Student: The target is a bacterial four helix bundle protein: MVVVAKEVLPLLPPREKFDLTDQLSRSTKAIPRLIAEGYSKRYQKFGFQKYLDDAMAESNESIVSLEQCRDLYDLDNELTNKLVDIYDKCSRQLYKLRQAWSNFKTSSDNARRNEPRNR

The starting design is a 76-residue minibinder: MSREELLRIEAEAVLEEAEAEAEETGISPEDLGAAAVLTYVVMDPPDDDIDEPTQEAALDDAEDFAEEIRELRKRR

A model of the two together, with the target as the first chain:
Amino acid sequence: MVVVAKEVLPLLPPREKFDLTDQLSRSTKAIPRLIAEGYSKRYQKFGFQKYLDDAMAESNESIVSLEQCRDLYDLDNELTNKLVDIYDKCSRQLYKLRQAWSNFKTSSDNARRNEPRNR
Amino acid sequence: MSREELLRIEAEAVLEEAEAEAEETGISPEDLGAAAVLTYVVMDPPDDDIDEPTQEAALDDAEDFAEEIRELRKRR
């Protein structure tokens, strides 16, 4: 997010301000926001899993946008490829976190079997 | 810039962005801290995929960090 905002976005031409610059800025910033919102809602039905699925999608979108930056504007390939690798691993780790939470939540759900139902 | 430095910079930005959202959404500082731990885990993986037992340990660490923040917020 910060490295993208400081090292990649300023190198894009002004014509991308409402296109590639905006897409990449939004997708990279969405990932930590979605994790925080999902964790906050982790005990709601499908709360964390839904947000983690959305975060995986945003991570994959960031990869596509970074590849476009690299290919269209000949940006620093070494930095750009490191960032692509980071978001690719981020997407895979979000999947693993989702699976781990499912196991973690199953244990919690059993302990809360007789909890009163909320509206 | 090393990979570790890149990830520390991203983790700091996670805290700032989530803090801004917390003011709008009402996310507790405890949950924000736990989310930062989890964000760091997913952004700083080892070279290979982290297995599910390791991610479960990360969930425990996030809960412990949230509790630590909760205790610090209890002023004397």
């Amino acid at each position: 997010m910060v490295v993208v905002a400081k090292e990649v976005l300023p190198l894009l031409p002004p014509r991308e301000k409402f296109d590639l610059t905006d897409q990449l800025s939004r997708s990279t910033k969405a990932i930590p926001r979605l994790i925080a919102e999902g964790y906050s809602k982790r005990y709601q039905k499908f709360g964390f899993q839904k947000y983690l699925d959305d975060a995986m999608a945003e991570s994959n979108e960031s990869i596509v946008s970074l590849e476009q930056c690299r290919d269209l504007y000949d940006l620093d390939n070494e930095l750009t490829n490191k960032l692509v690798d980071i978001y690719d691993k981020c997407s895979r780790q979000l999947y693993k976190l989702r699976q781990a939470w499912s196991n973690f939540k199953t244990s919690s759900d059993n302990a809360r079997r007789n909890e009163p139902r909320n509206r | 810039m090393s990979r570790e430095e890149l990830l520390r910079i991203e983790a700091e930005a996670v805290l700032e962005e989530a803090e801004a959202e917390a003011e709008e959404t009402g996310i507790s500082p405890e949950d924000l801290g736990a989310a930062a731990v989890l964000t760091y885990v997913v952004m700083d993986p080892p070279d290979d995929d982290i297995d599910e037992p390791t991610q479960e340990a990360a969930l425990d660490d996030a809960e412990d960090f949230a509790e630590e923040i909760r205790e610090l917020r209890k002023r004397r």

Where do they meet?

Tutor: The site is mostly helical. One stretch of the target presents I31, P32, I35, A36, Y39 and S40, followed by R42 in a loop. Another runs from K89 to F104, mixing charged and polar side chains with nonpolar ones such as L94, L97 and W101. The binder faces them mainly with helices 2 and 3 and the neighbouring loops. All structures and binding effects here are computed, not measured.

Student: Call the best design so far the template. Beginning with the starting design, what's the replacement Q55A likely to do to binding?

Tutor: Likely enhance it. Q55, on helix 3, hydrogen bonds to target Q93 and lies against K96 and L97. Alanine gives up the hydrogen bonds and only grazes that helix. Meanwhile binder I50 gains contact with target K96, and binder T39 leaves target I35. Perhaps glutamine's bonds do not repay the cost of burying its polar amide. Q55A enters the template.

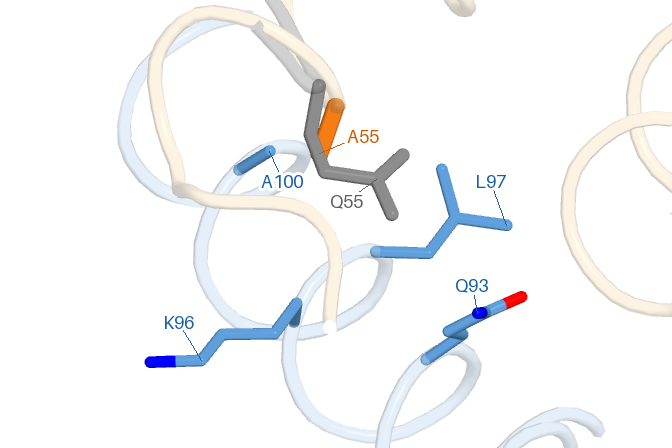
Q55A beside target Q93, K96, L97 and A100, with the old side chain gray, the new one orange and target residues blue. Only one of the repeated predictions is pictured each time, with dashes for its possible hydrogen bonds; the discussion ignores those that don't recur across predictions.

Student: What is the expected outcome of D31A relative to the template?

Tutor: Likely impaired binding. D31, on helix 2, rests against target Y39 and S40 and forms a salt bridge with R42. Alanine keeps only the S40 contact, and binder L38 also loses target Y39. The missing charge pair plausibly contributes, and D31 stays.

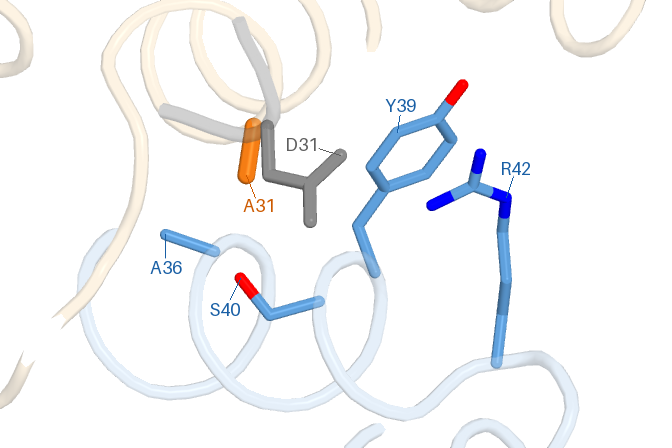
D31A with target A36, Y39, S40 and R42.

Student: Does I27T weaken the interaction?

Tutor: Yes, it is predicted to. From the loop before helix 2, I27 covers target A36, E37 and S40, whereas the smaller, more polar threonine just brushes S40. This patch seems to favor nonpolar bulk, and the template keeps I27.

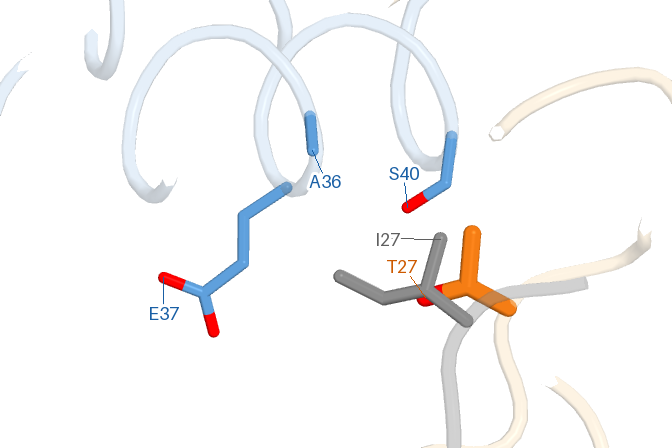
I27T near target A36, E37 and S40.

Student: What's E4R likely to do to binding?

Tutor: Likely diminish it, so it is dropped. The charge reverses on helix 1, but neither side chain holds a contact with the target. Elsewhere binder P45 meets target Q93 and binder A62 meets target Y39, gains that do not explain the decline.

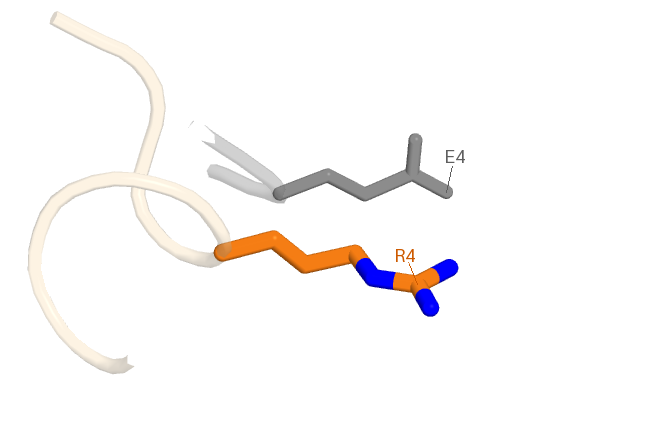
E4R, with the old binder laid onto the new pose and no target residue close enough to draw.

Student: How should a design with T39F and D49E compare with the template?

Tutor: Its binding is likely impaired. On helix 2, T39 touches target P32, and phenylalanine spreads over I31, P32 and I35. In the following loop, the longer E49 trades a salt bridge with target R92 for one with K96. The binder also shifts, bringing its R3 near the like charge of target K89. Either replacement could be responsible, and neither is kept.

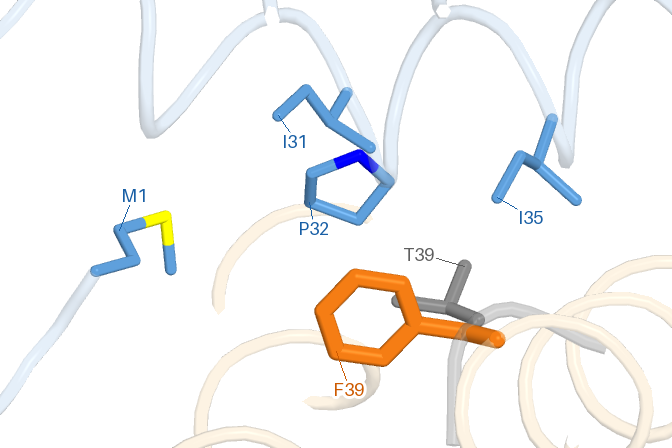
T39F with target M1, I31, P32 and I35.

Student: Do D60K and E67P together weaken the interaction?

Tutor: Yes, predicted binding falls sharply, and both are discarded. D60 skims target F104, while K60 has no lasting contact, nor does either residue at binder position 67. The pose shifts, again placing binder R3 near target K89. Both replacements lie in helix 3, which proline may distort because it lacks a backbone amide hydrogen, but that cannot be separated from the charge reversal.

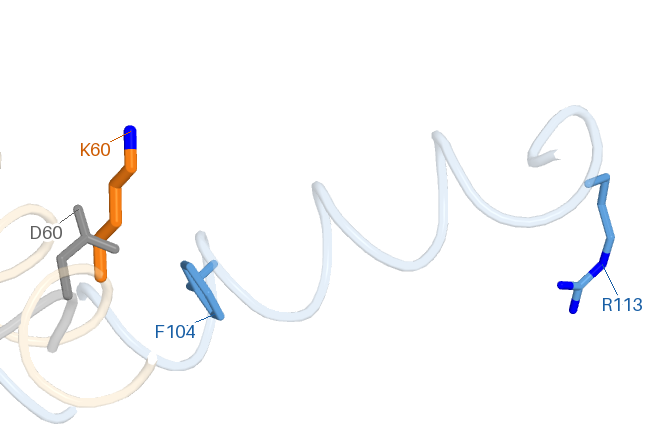
D60K with target F104 and R113.

Student: What's A35L likely to do?

Tutor: Likely diminish binding greatly. A35, on helix 2, sits against target I35 and A36. With leucine, the binder cannot be placed reliably on the target. The helices probably approach so closely that a methyl group fits and a branched side chain does not. A35 stays.

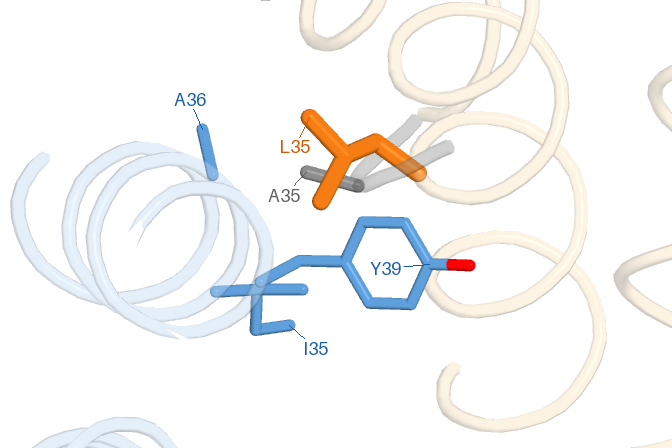
A35L beside target I35, A36 and Y39.

Student: What is expected of L59N relative to the template?

Tutor: Likely severely impaired binding. L59, on helix 3, nestles among target L97, A100, W101 and F104, and the asparagine design has no dependable bound arrangement. An amide presumably sheds water there without finding hydrogen bond partners, whereas leucine matches the nonpolar surroundings. The template retains L59.

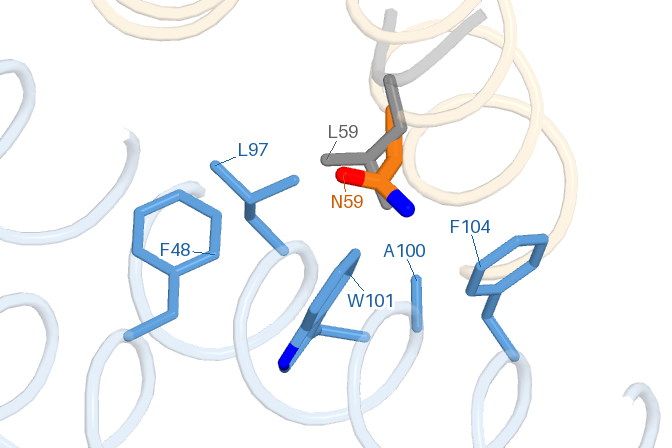
L59N with target F48, L97, A100, W101 and F104.

Student: Does I50T loosen or tighten the interaction?

Tutor: It is expected to loosen it. I50, in the loop between helices 2 and 3, leans on target Q93 and K96, and threonine maintains neither contact. Binder P45 picks up target K89 and Q93, apparently too little to compensate for the lost packing. I50 remains.

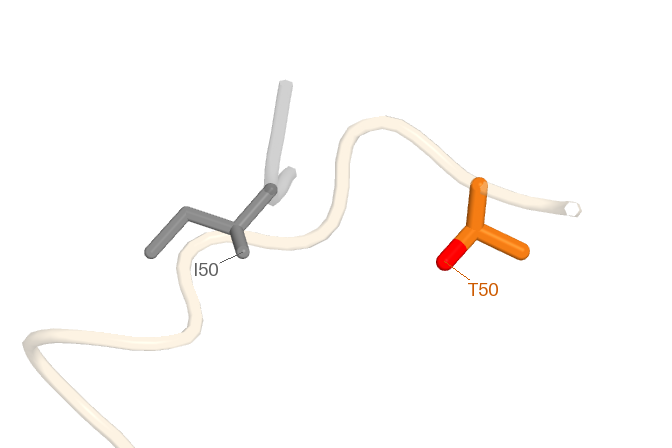
I50T, with the old binder overlaid on the new pose and no target residue near enough to show.

Student: What's E56I likely to do to binding?

Tutor: Likely enhance it. Both side chains reach from helix 3 to target A100, and binder P45 gains contact with target Q93. Since the partner at position 56 is unchanged, the benefit may be chemical: isoleucine suits alanine's methyl group better than a charged side chain does. E56I joins Q55A in the template.

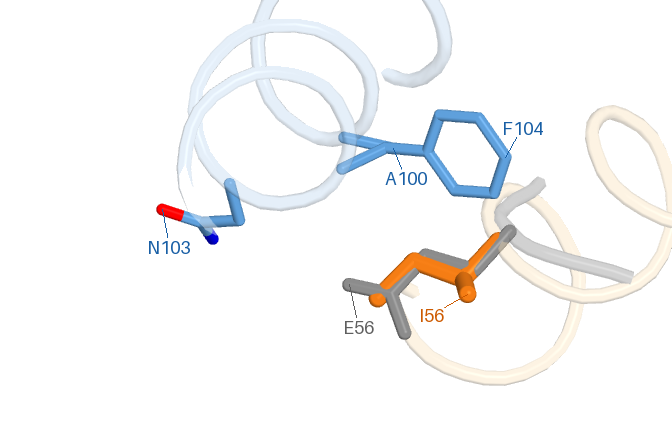
E56I near target A100, N103 and F104.

Student: What is the expected outcome of E10R with P45S, against that template?

Tutor: Likely improved binding. On helix 1, neither E10 nor R10 engages the target steadily. In the loop, P45 lies against target K89 and Q93, whereas S45 has a backbone hydrogen bond with K89. Binder M43 moves from target Y87 and C90 to I31 and P32, and binder D49 loses packing against target R92. Serine may let the loop settle differently, but neither replacement can be credited alone. Both enter the template.

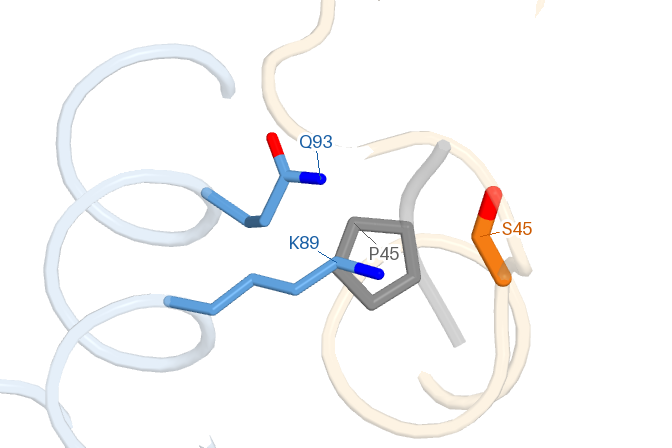
P45S with target K89 and Q93.

Student: Does D31Q weaken the interaction?

Tutor: Yes, in the prediction it does. Glutamine touches target S40 but loses Y39 and the salt bridge to R42. A neutral polar group seems a poor substitute for the carboxylate, so D31 stays.

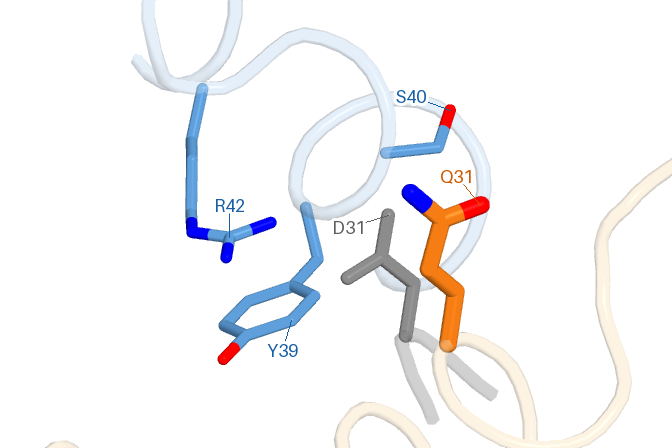
D31Q beside target Y39, S40 and R42.

Student: What's V41Q likely to do?

Tutor: Likely diminish binding greatly. V41, on helix 2, only grazes target Q93, and glutamine finds no stable partner. Yet binder I27, L38 and V42 lose target S40, L97 and L94, respectively. Valine may help hold the binder's face in shape, and it is retained.

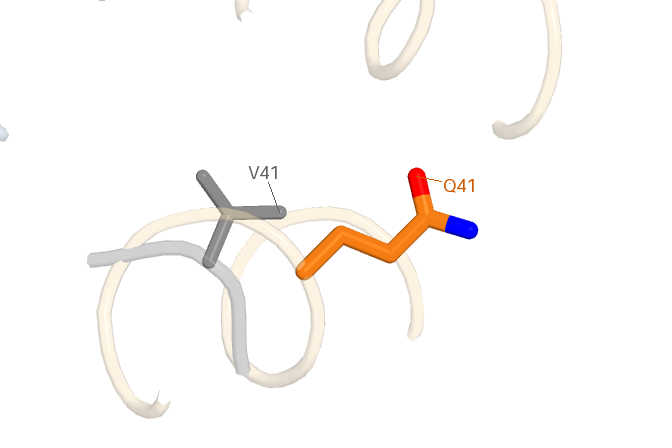
V41Q, with no target residue close enough to draw.

Student: How is D31W expected to compare with the template?

Tutor: Binding is likely much impaired, and the replacement is dropped. Tryptophan keeps contact with target Y39 and S40 but cannot form the R42 salt bridge. Binder I27 loses target S40, although new contacts appear elsewhere, such as binder L38 with target I35. Alanine, glutamine and tryptophan all remove the charge, and tryptophan's bulk may add a further cost.

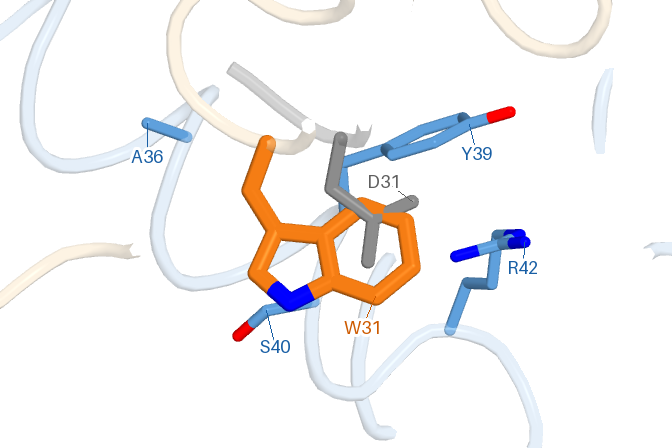
D31W with target A36, Y39, S40 and R42.

Student: Does V42E tighten or weaken the interaction?

Tutor: It is predicted to weaken it greatly. V42, on helix 2, fits against target Q93 and L94. Glutamate keeps both, reaches L97 and hydrogen bonds to the L94 backbone, while binder I50 loses its backbone hydrogen bond with target Q93. Burying a charge beside leucines probably costs more than the added contacts return. V42 stays.

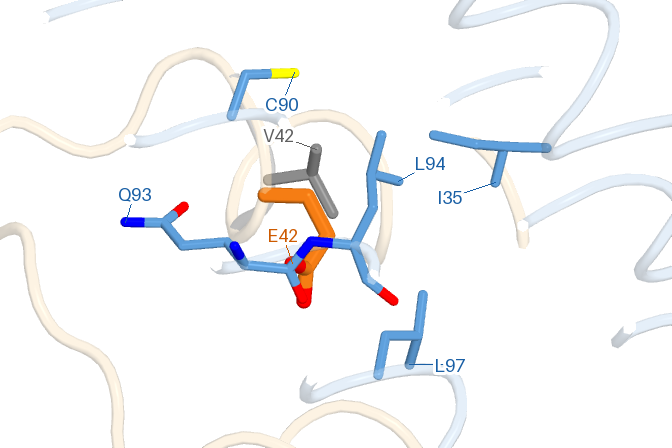
V42E among target I35, C90, Q93, L94 and L97.

Student: What are A58W and D60E likely to do together?

Tutor: Likely next to nothing. On helix 3, tryptophan reaches target Q93 where A58 has no regular contact, and E60 skims target F104 just as D60 does. Binder V42 gains target C90. However, binder D49 loses its salt bridge with target R92, and binder I50 loses its backbone bond with target Q93 and its contact with K96. Gains and losses may cancel, and the template is unchanged.

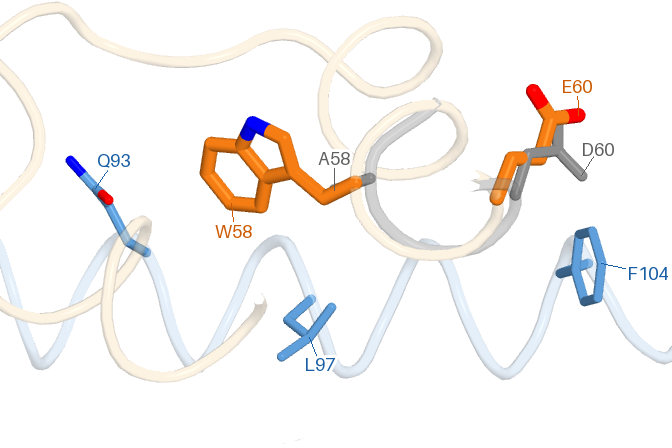
A58W and D60E with target Q93, L97 and F104.

Student: What is expected of S45D with A55F, relative to the template?

Tutor: Likely comparable binding. D45 preserves the loop's backbone hydrogen bond with target K89. F55 lies against target Q93, K96 and L97, on a helix that A55 scarcely reaches. But binder D49 and I50 lose the same contacts as in the previous design, perhaps offsetting the ring's packing. Neither replacement is kept.

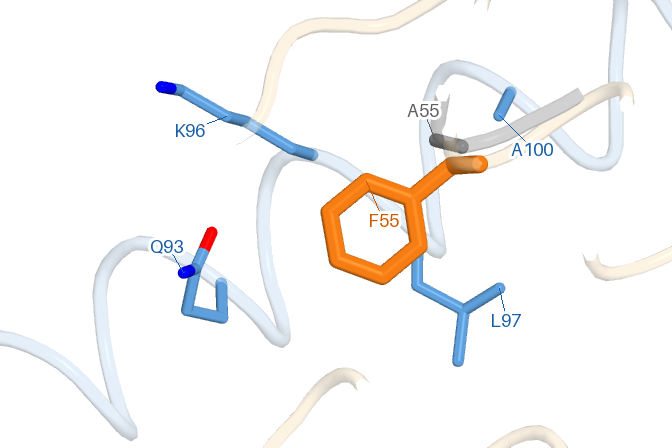
A55F beside target Q93, K96, L97 and A100.

Student: Which design is best overall?

Tutor: The one carrying E10R, P45S, Q55A and E56I. It is predicted to bind far better than the starting design, with a confidently modelled interface. Its sequence is: MSREELLRIRAEAVLEEAEAEAEETGISPEDLGAAAVLTYVVMDSPDDDIDEPTAIAALDDAEDFAEEIRELRKRR

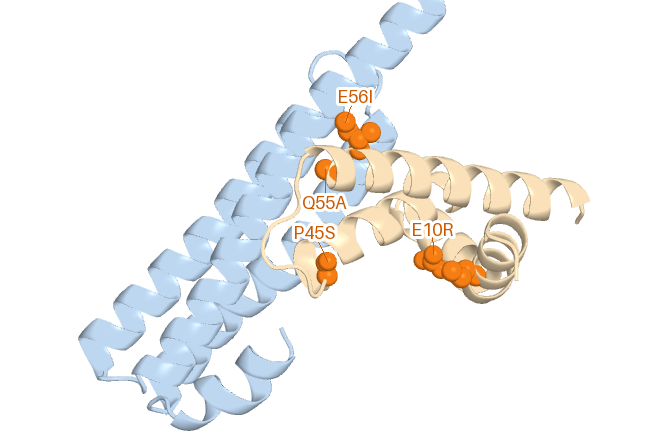
The whole final complex, with the target pale blue, the binder pale orange and side chains that differ from the start as orange spheres.

Student: So what does this target want from a binder?

Tutor: The predictions favor a closely fitted nonpolar centre. That means a small A35 against target I35 and A36, an uncharged V42 against target L94, and L59 in the patch formed by target L97, A100, W101 and F104. Binder L38 also lies there, against target Y39, F48 and L97, though no design varies it. Isoleucine suits binder positions 27, 50 and 56, alanine does better than glutamine at 55, and V41 appears to give indirect support.

Around that centre, they favor aspartate at binder position 31, paired with target R42. The best design also holds target K89, R92 and Q93 through backbone hydrogen bonds and a salt bridge from the binder loop spanning S45 to I50.

They argue against bulk at binder position 35, removing the charge at 31, and polar or charged replacements at 27, 41, 42, 50 and 59. Arginine at 4 is disfavored for unclear reasons, and proline in helix 3 is suspect. Designs that add aromatic rings show no predicted gain despite new contacts, so matching each side chain's size and polarity to its patch seems to matter more than touching more of the target.